User: An isoleucine lies exposed among the arginines and aspartates of a site on gp17, a tail completion protein from Paracoccaceae.

Target: MEKAFRTLVRTLTDVPVSFGILASGTDAPAVVLNTISDTEDHHMRGPDGLSRARIQLDVYAPTYGAAKTLSESLRRGLNGHRGGIFQGVFLDGVRDRYDTGDTTPLHRVSLDFRILYQR

Starting minibinder: STLEIRVRNEKEVEKYIQEISDYLEKRAGKKFSEDTIENLVENLEYIVEQFIKSGKPIAAQRLLPGGYVLRIRLKRDKKTGIFTIELRLLRRNQ

This is the structural model for those sequences.
Amino acid sequence: MEKAFRTLVRTLTDVPVSFGILASGTDAPAVVLNTISDTEDHHMRGPDGLSRARIQLDVYAPTYGAAKTLSESLRRGLNGHRGGIFQGVFLDGVRDRYDTGDTTPLHRVSLDFRILYQR
Amino acid sequence: STLEIRVRNEKEVEKYIQEISDYLEKRAGKKFSEDTIENLVENLEYIVEQFIKSGKPIAAQRLLPGGYVLRIRLKRDKKTGIFTIELRLLRRNQ
């Protein structure tokens, strides 16, 4: 599931996309993916026989406008997606948070997705 | 070094704002802004809330200003039900 989702996000942006720690030397803009939950890890499936996951997608950018633009593009490209193993990708929430007030500000927008997929 | 925070639920994370700020300042040699700390606490609250719903141990990472990566690990003590949030601050290019 995670490799497929990373590949999907990479079709929507040229910005580096990774699960977990970004490679050395990678600065903003960047997309970091974190799997928050996955029913496959507990050998459980929902009533429809599909596996379910939650992925937090974090957009980092050096400016407010860049963070907002990229996050909105990814939201539109991902919400409602069906294809391959994905029976549905659904936006569950957006958190626009900006780590400002430091000498090197960093803008972060978090998108929370629910993933319905078939193994 | 790491910082460990013990909470029963997501609502207790905010009690640790000062400890988190102090830990990050000590590790980075600089003070992070209130906005940065508050946004981090809110993210930790979300992660704990999702763990309560899913039961999966969580390992997550986020960027902080100044070229830092924060590693976040969440686990639950089976005997007490208490969540441990483990934080470790790293330099991204080191």
């Amino acid at each position: 599931m995670e490799k497929a989702f990373r590949t999907l996000v990479r079709t929507l942006t040229d910005v580096p996309v990774s699960f977990g720690i970004l490679a050395s030397g990678t600065d903003a803009p960047a997309v970091v993916l974190n799997t928050i939950s996955d029913t496959e890890d507990h050998h459980m499936r929902g009533p429809d026989g599909l596996s379910r996951a939650r992925i937090q997608l974090d957009v980092y950018a050096p400016t407010y406008g860049a963070a907002k633009t990229l996050s909105e593009s990814l939201r539109r490209g991902l919400n409602g997606h069906r294809g391959g193993i994905f029976q549905g990708v659904f936006l569950d929430g957006v958190r626009d948070r900006y780590d400002t007030g430091d000498t090197t500000p960093l803008h972060r927008v978090s998108l929370d997705f629910r993933i319905l997929y078939q193994r | 070094s790491t910082l460990e925070i013990r909470v029963r639920n997501e609502k207790e994370v905010e009690k640790y704002i000062q400890e988190i700020s102090d830990y990050l300042e000590k590790r980075a040699g600089k003070k992070f802004s209130e906005d940065t700390i508050e946004n981090l606490v809110e993210n930790l609250e979300y992660i704990v809330e999702q763990f309560i719903k899913s039961g999966k141990p969580i390992a997550a990472q986020r960027l902080l200003p100044g070229g830092y990566v924060l590693r976040i690990r969440l686990k639950r003590d089976k005997k007490t039900g208490i969540f441990t949030i483990e934080l470790r601050l790293l330099r991204r290019n080191q």

How do the two meet?

Advisor: The binder's second helix and second strand cover much of the site, including that isoleucine, the target's Ile36. All structures here are predictions, and all outcomes are computed from them rather than measured. Mutated residues always belong to the binder, and the partners they touch to the target.

User: What does glycine 66 to lysine do?

Advisor: Gly66 sits in a loop, with no lasting target contact. The variant ranks lower and has no reliable pose. Contacts don't explain this, though the loop may need glycine's flexibility.

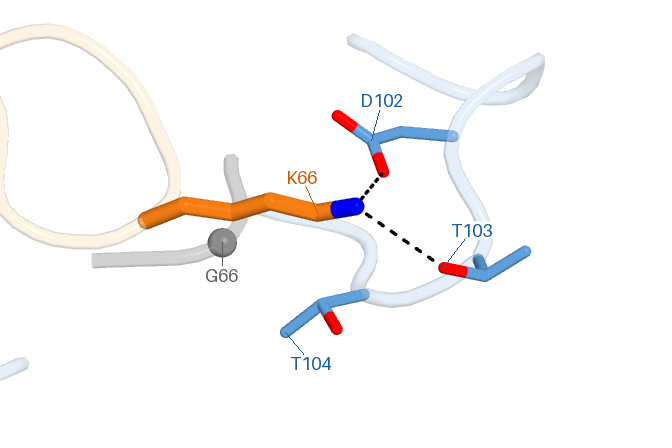
Glycine 66 to lysine near the target's Asp102, Thr103 and Thr104, with old side chains gray, new ones orange and target residues blue. Throughout, dashed lines are the polar contacts of just the one model drawn; only those that persist from model to model count as bonds in the text.

User: What about aspartate 35 to asparagine, glutamate 42 to threonine, leucine 63 to glycine and asparagine 93 to serine?

Advisor: On the helix, Asp35 hydrogen-bonds to Thr100 and Glu42 forms a salt bridge with Arg97. The strand's Leu63 packs against Tyr60 and makes a backbone hydrogen bond to it, while Asn93 grazes Ser24 and Gly25. The set is predicted to impair binding, leaving placement uncertain. Lost charge or lost packing could be responsible.

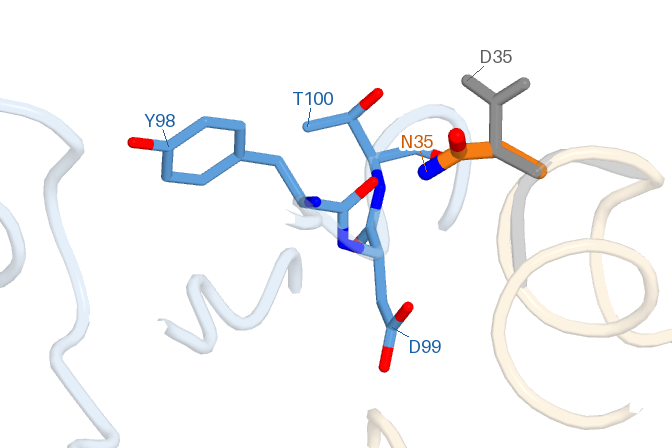
Aspartate 35 to asparagine, overlaid near the target's Tyr98, Asp99 and Thr100.

User: And arginine 62 to leucine?

Advisor: This strand arginine pairs with Asp99 and lies against the like-charged Arg108. The predicted effect is negative, with no dependable pose. Leucine would remove the repulsion, but perhaps the polar surroundings suit it poorly.

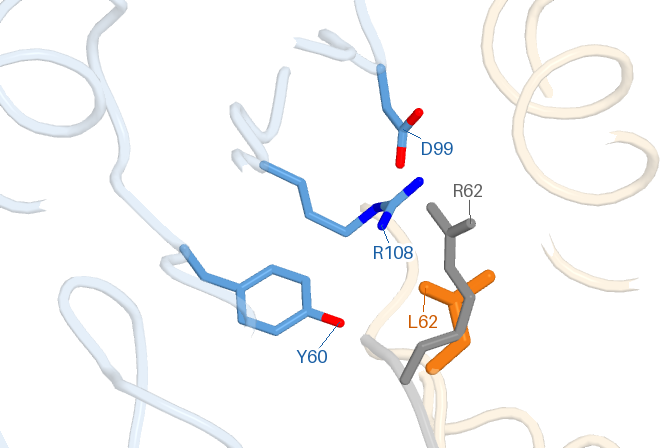
Arginine 62 to leucine, overlaid near the target's Tyr60, Asp99 and Arg108.

User: Leucine 63 to valine?

Advisor: Leu63 rests on Tyr60, and the swap is expected to reduce affinity. No convincing complex emerges. Shorter valine may not reach the ring.

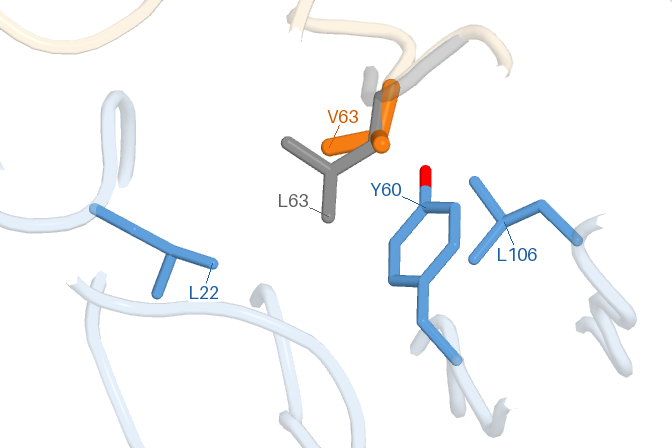
Leucine 63 to valine, overlaid near the target's Leu22, Tyr60 and Leu106.

User: How about glutamine 50 to tyrosine with leucine 63 to tyrosine?

Advisor: Gln50, on the helix, touches Ile36 and hydrogen-bonds to Arg54, while Leu63 contacts Tyr60. This variant ranks lower, its docking unresolved. Either ring might crowd the interface.

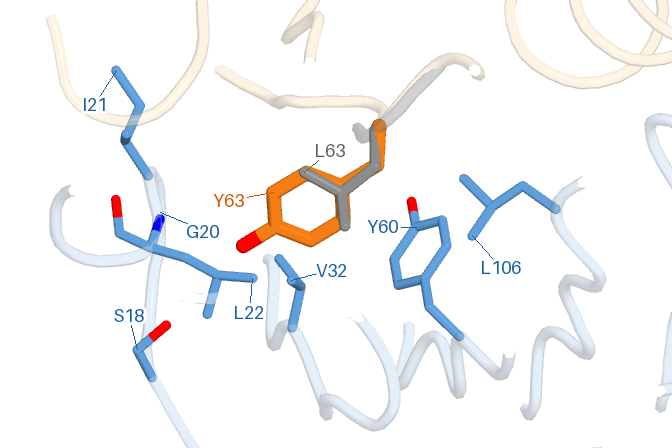
Leucine 63 to tyrosine, overlaid near the target's Ile21, Leu22, Val32, Tyr60 and Leu106.

User: Tyrosine 46 to arginine plus arginine 92 to tyrosine?

Advisor: The helix's Tyr46 lies against Arg95 and hydrogen-bonds to Asp112. Arg92, in a loop, pairs with Asp27 and bonds to Thr26's backbone. The pair is predicted to be deleterious and yields no trustworthy pose. Plausibly it costs a salt bridge and puts positive charge beside Arg95.

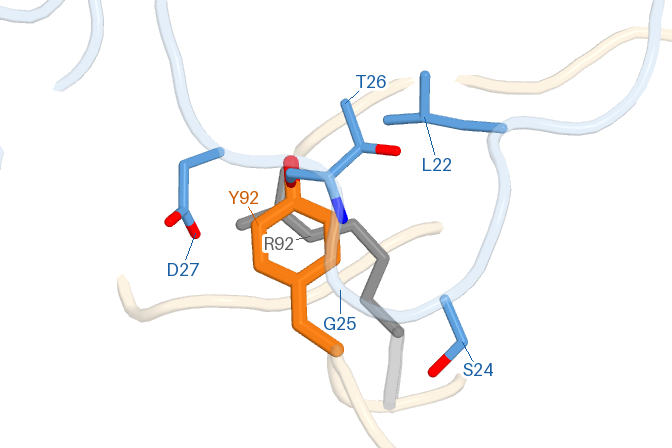
Arginine 92 to tyrosine near the target's Gly25, Thr26 and Asp27.

User: What if asparagine 39 goes to tryptophan and leucine 63 to methionine?

Advisor: Asn39, on the helix, touches Arg97 and hydrogen-bonds to Asp99 and Tyr98's backbone. Leu63 meets Tyr60. Affinity is expected to fall, and the pose is uncertain. Tryptophan may be too bulky, though methionine could also contribute.

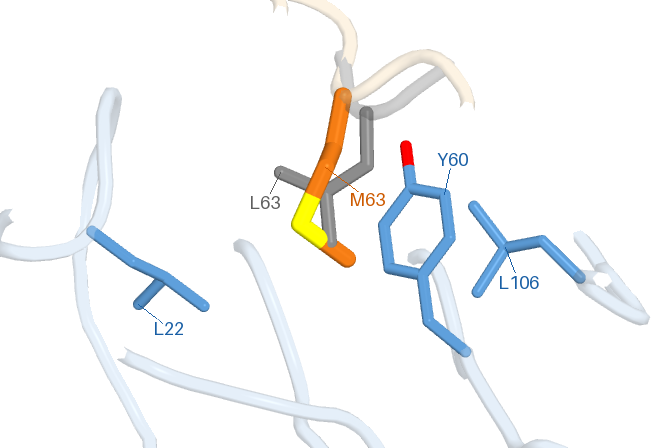
Leucine 63 to methionine near the target's Leu22, Tyr60 and Leu106.

User: Consider aspartate 35 to glutamate, threonine 36 to serine, glutamate 42 to aspartate and serine 54 to threonine.

Advisor: Asp35 bonds to Thr100 and Glu42 to Arg97. Thr36 brushes Asp99 and Thr100, and the loop's Ser54 brushes Ile36, Ser37 and His42. The combination ranks lower, without a settled pose. Charges are preserved, so side-chain reach may matter.

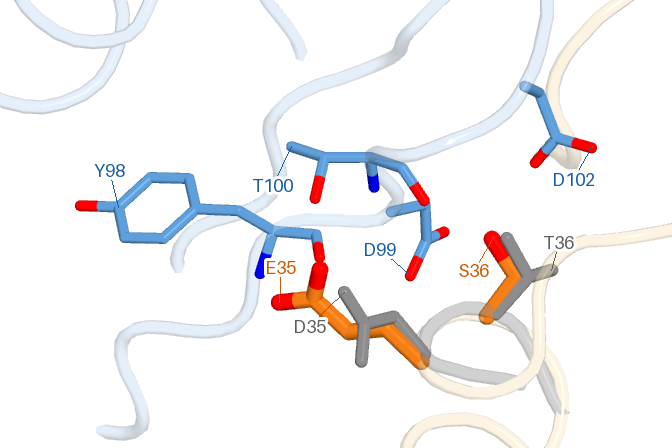
Aspartate 35 to glutamate and threonine 36 to serine, overlaid near the target's Asp99 and Thr100.

User: Serine 54 to asparagine alone?

Advisor: Ser54 only skims Ile36, Ser37 and His42. The predicted effect is negative, with no reliable placement, and such light contacts don't explain why.

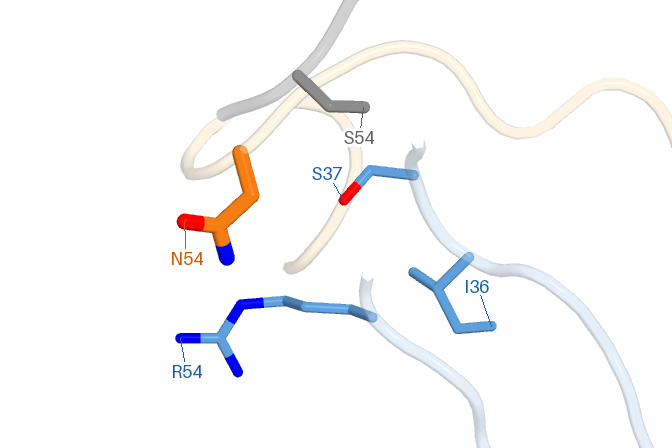
Serine 54 to asparagine near the target's Ile36, Ser37 and Arg54.

User: Asparagine 39 to aspartate?

Advisor: Asn39 touches Arg97 and bonds to Tyr98 and Asp99. The mutation is expected to enhance affinity greatly and becomes the baseline. Asp39 still touches Arg97 but trades those hydrogen bonds for a salt bridge to Arg108, a likely source of the gain. The binder's Ser33 switches its hydrogen bond from Thr100 to Asp99, while its Arg62 loses the bridge to Asp99.

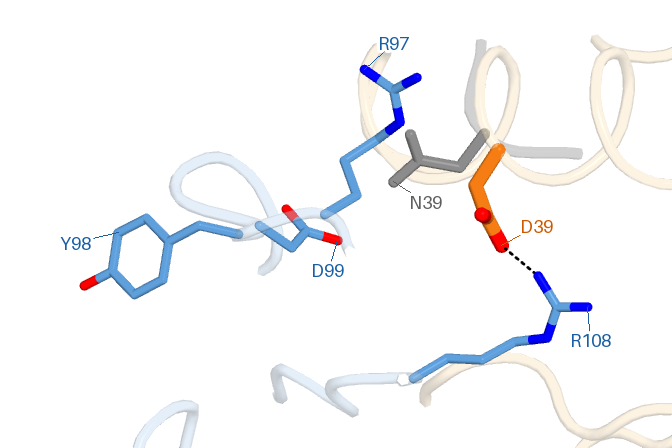
Asparagine 39 to aspartate near the target's Arg97, Tyr98, Asp99 and Arg108.

User: Lysine 30 to asparagine with serine 33 to leucine?

Advisor: In this loop, Lys30 pairs with Asp102, and Ser33 bonds to Asp99 and touches Gly101. The variant ranks far lower and lacks a credible pose, possibly because both polar links are given up.

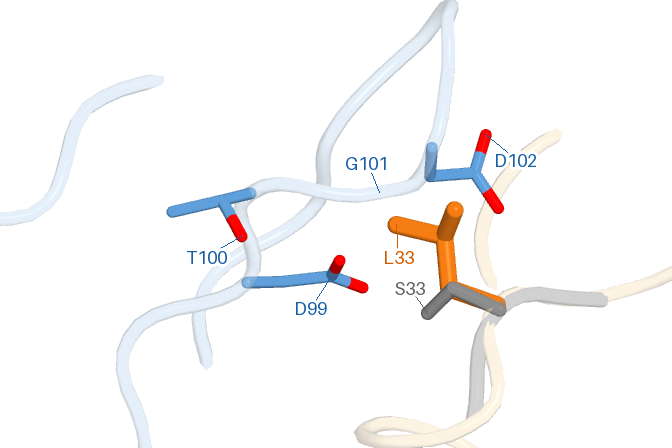
Serine 33 to leucine, overlaid near the target's Asp99, Thr100, Gly101 and Asp102.

User: Aspartate 35 to serine and aspartate 39 to glutamate?

Advisor: Asp35 now lies against the like-charged Asp99, and Asp39 touches Arg97 and bridges to Arg108. Together the mutations are predicted to impair binding severely, leaving no clear pose. Glutamate may be too long, but serine's part is unknown.

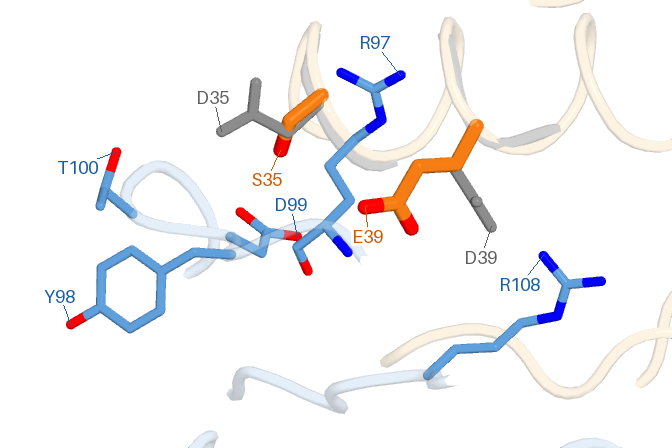
Aspartate 39 to glutamate and aspartate 35 to serine, overlaid near the target's Arg97, Asp99 and Arg108.

User: Alanine 59 to valine with glutamine 61 to isoleucine?

Advisor: On the strand, Ala59 grazes Asn34. Gln61 touches Gly20 and Ile21, bonds to Ile21's backbone, and bonds through its own backbone to Asn34. The pair is predicted to be beneficial and is carried forward. Val59 remains peripheral, and Ile61 keeps those contacts except the hydrogen bond to Ile21. The binder's Leu63 trades Leu106 for Val32, and its Ile52 gains Ser37 and His42. Both new residues favor strands, and isoleucine may suit this nonpolar patch.

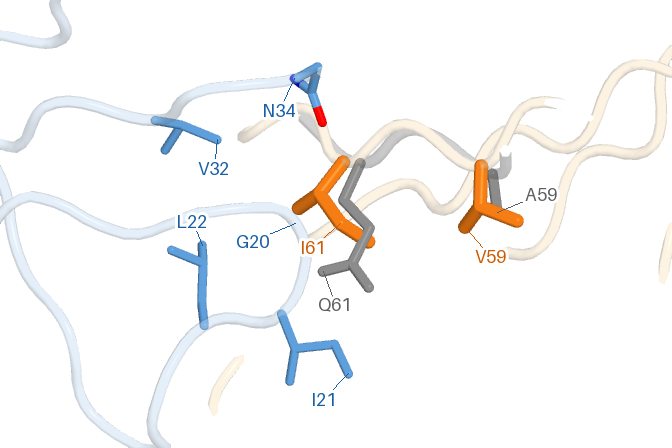
Glutamine 61 to isoleucine and alanine 59 to valine near the target's Gly20, Ile21, Val32 and Asn34.

User: Tyrosine 46 to phenylalanine and leucine 64 to arginine?

Advisor: Tyr46 now rests on Ile36 and Asp112, and the strand's Leu64 just reaches Leu106. The predicted effect is strongly negative, with docking unresolved. The missing hydroxyl or the added charge might be responsible.

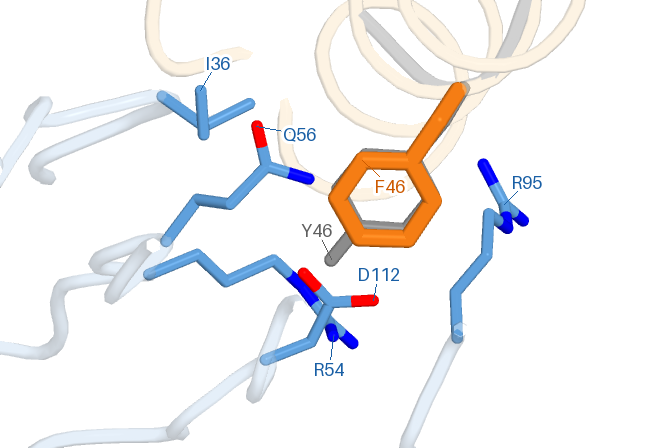
Tyrosine 46 to phenylalanine, overlaid near the target's Ile36, Arg95 and Asp112.

User: What of aspartate 35 to lysine, aspartate 39 to glutamate, glutamate 42 to tryptophan and glutamine 50 to aspartate?

Advisor: Asp35 touches Arg97 and Asp99 and bonds to Thr100. Asp39 pairs with Arg108, Glu42 pairs with Arg97, and Gln50 contacts Ile36 and Arg54. These are expected to reduce affinity sharply, and no firm pose results. They probably disrupt the helix's match to the target's arginines.

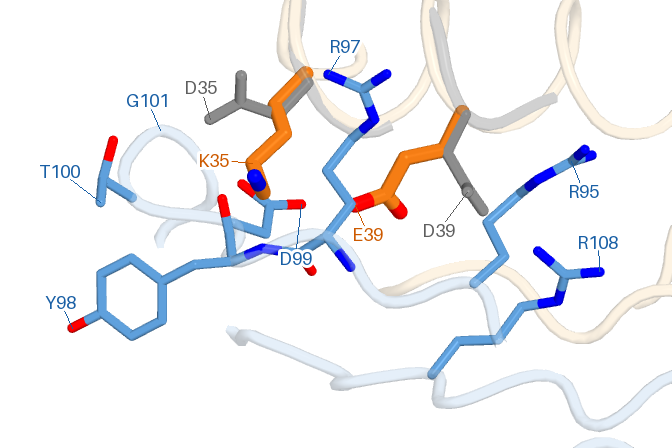
Aspartate 35 to lysine and aspartate 39 to glutamate, overlaid near the target's Arg97, Asp99, Thr100 and Arg108.

User: Glutamate 42 to tyrosine plus isoleucine 58 to valine?

Advisor: Glu42 bridges to Arg97, and the strand's Ile58 covers Ile36. This ranks far lower, with placement in doubt. Losing the charge pair or thinning the hydrophobic contact could each account for it.

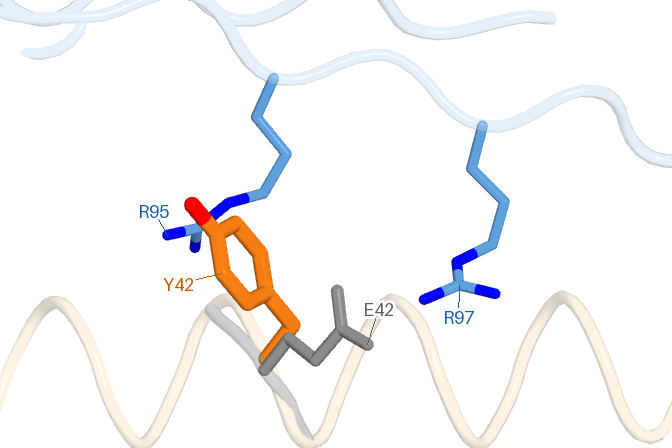
Glutamate 42 to tyrosine, overlaid near the target's Arg95 and Arg97.

User: Glutamate 14 to lysine, arginine 27 to lysine, aspartate 39 to asparagine and serine 54 to aspartate?

Advisor: Glu14 and Arg27, in the first helix, have no steady target partners. Asp39 pairs with Arg108, and Ser54 makes a backbone hydrogen bond to His42. The set is predicted to improve binding and becomes the baseline. Asn39 recovers its original contacts, and the binder's Ser33 returns to Thr100. Lys14, Lys27 and Asp54 make no lasting contact. No single mutation can be credited, but the bridge to Arg108 appears dispensable here.

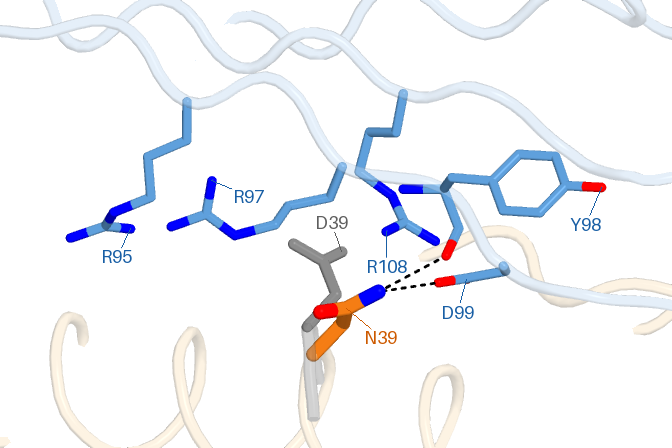
Aspartate 39 to asparagine near the target's Arg97, Tyr98, Asp99 and Arg108.

User: Isoleucine 52 to valine with isoleucine 61 to glutamate?

Advisor: The loop's Ile52 touches Ser37, Asp38, Thr39 and His42. Ile61 lies on Gly20 and Val32, its backbone bonded to Asn34. The variant ranks far lower. Val52 keeps only Ser37 and Thr39, while Glu61 retains the Asn34 bond but shifts to Ile21 and Leu22's backbone. Some contacts with Thr100 also go. Reduced packing and a charge on a nonpolar patch are both plausible causes.

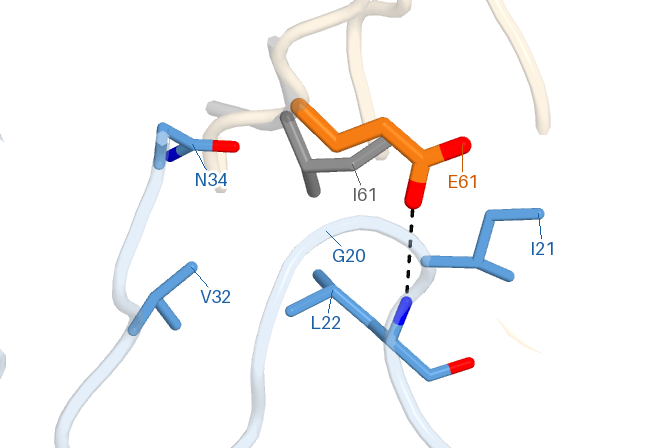
Isoleucine 61 to glutamate near the target's Gly20, Ile21, Leu22, Val32 and Asn34.

User: Which design ranks best overall?

Advisor: It carries Lys14, Lys27, Asp54, Val59 and Ile61, with Asn39 restored. It ranks far above the start, and its interface is predicted with confidence.

Final design: STLEIRVRNEKEVKKYIQEISDYLEKKAGKKFSEDTIENLVENLEYIVEQFIKDGKPIVAIRLLPGGYVLRIRLKRDKKTGIFTIELRLLRRNQ

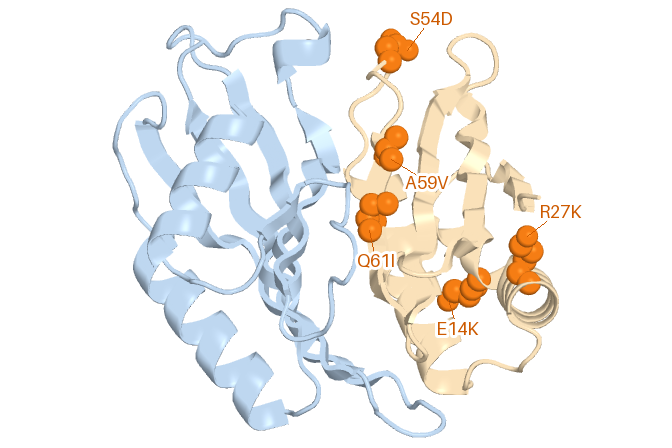
The final complex, target pale blue and binder pale orange, with side chains that differ from the start as orange spheres.

User: What does this target want from a binder?

Advisor: The predictions favor a polar helix beside a largely hydrophobic strand. On the binder's helix, that means Asp35 at the target's Thr100, asparagine or aspartate at 39 depending on context, Glu42 opposite Arg97, and Tyr46 and Gln50 over Ile36. On the strand, they favor Ile58 on Ile36, Ile61 on Gly20 and Val32, Arg62 beside Arg108, and Leu63 on Tyr60, with backbone bonds from 61 and 63. At the edges, the binder's Lys30 and Arg92 meet target aspartates, and its Ile52 adds packing.

Single mutations argue against leucine at 62, valine at 63, lysine at 66 and asparagine at 54. More tentatively, since these come in combinations, the predictions disfavor replacing Asp35 or Glu42, longer side chains at 39, and a charge at 61.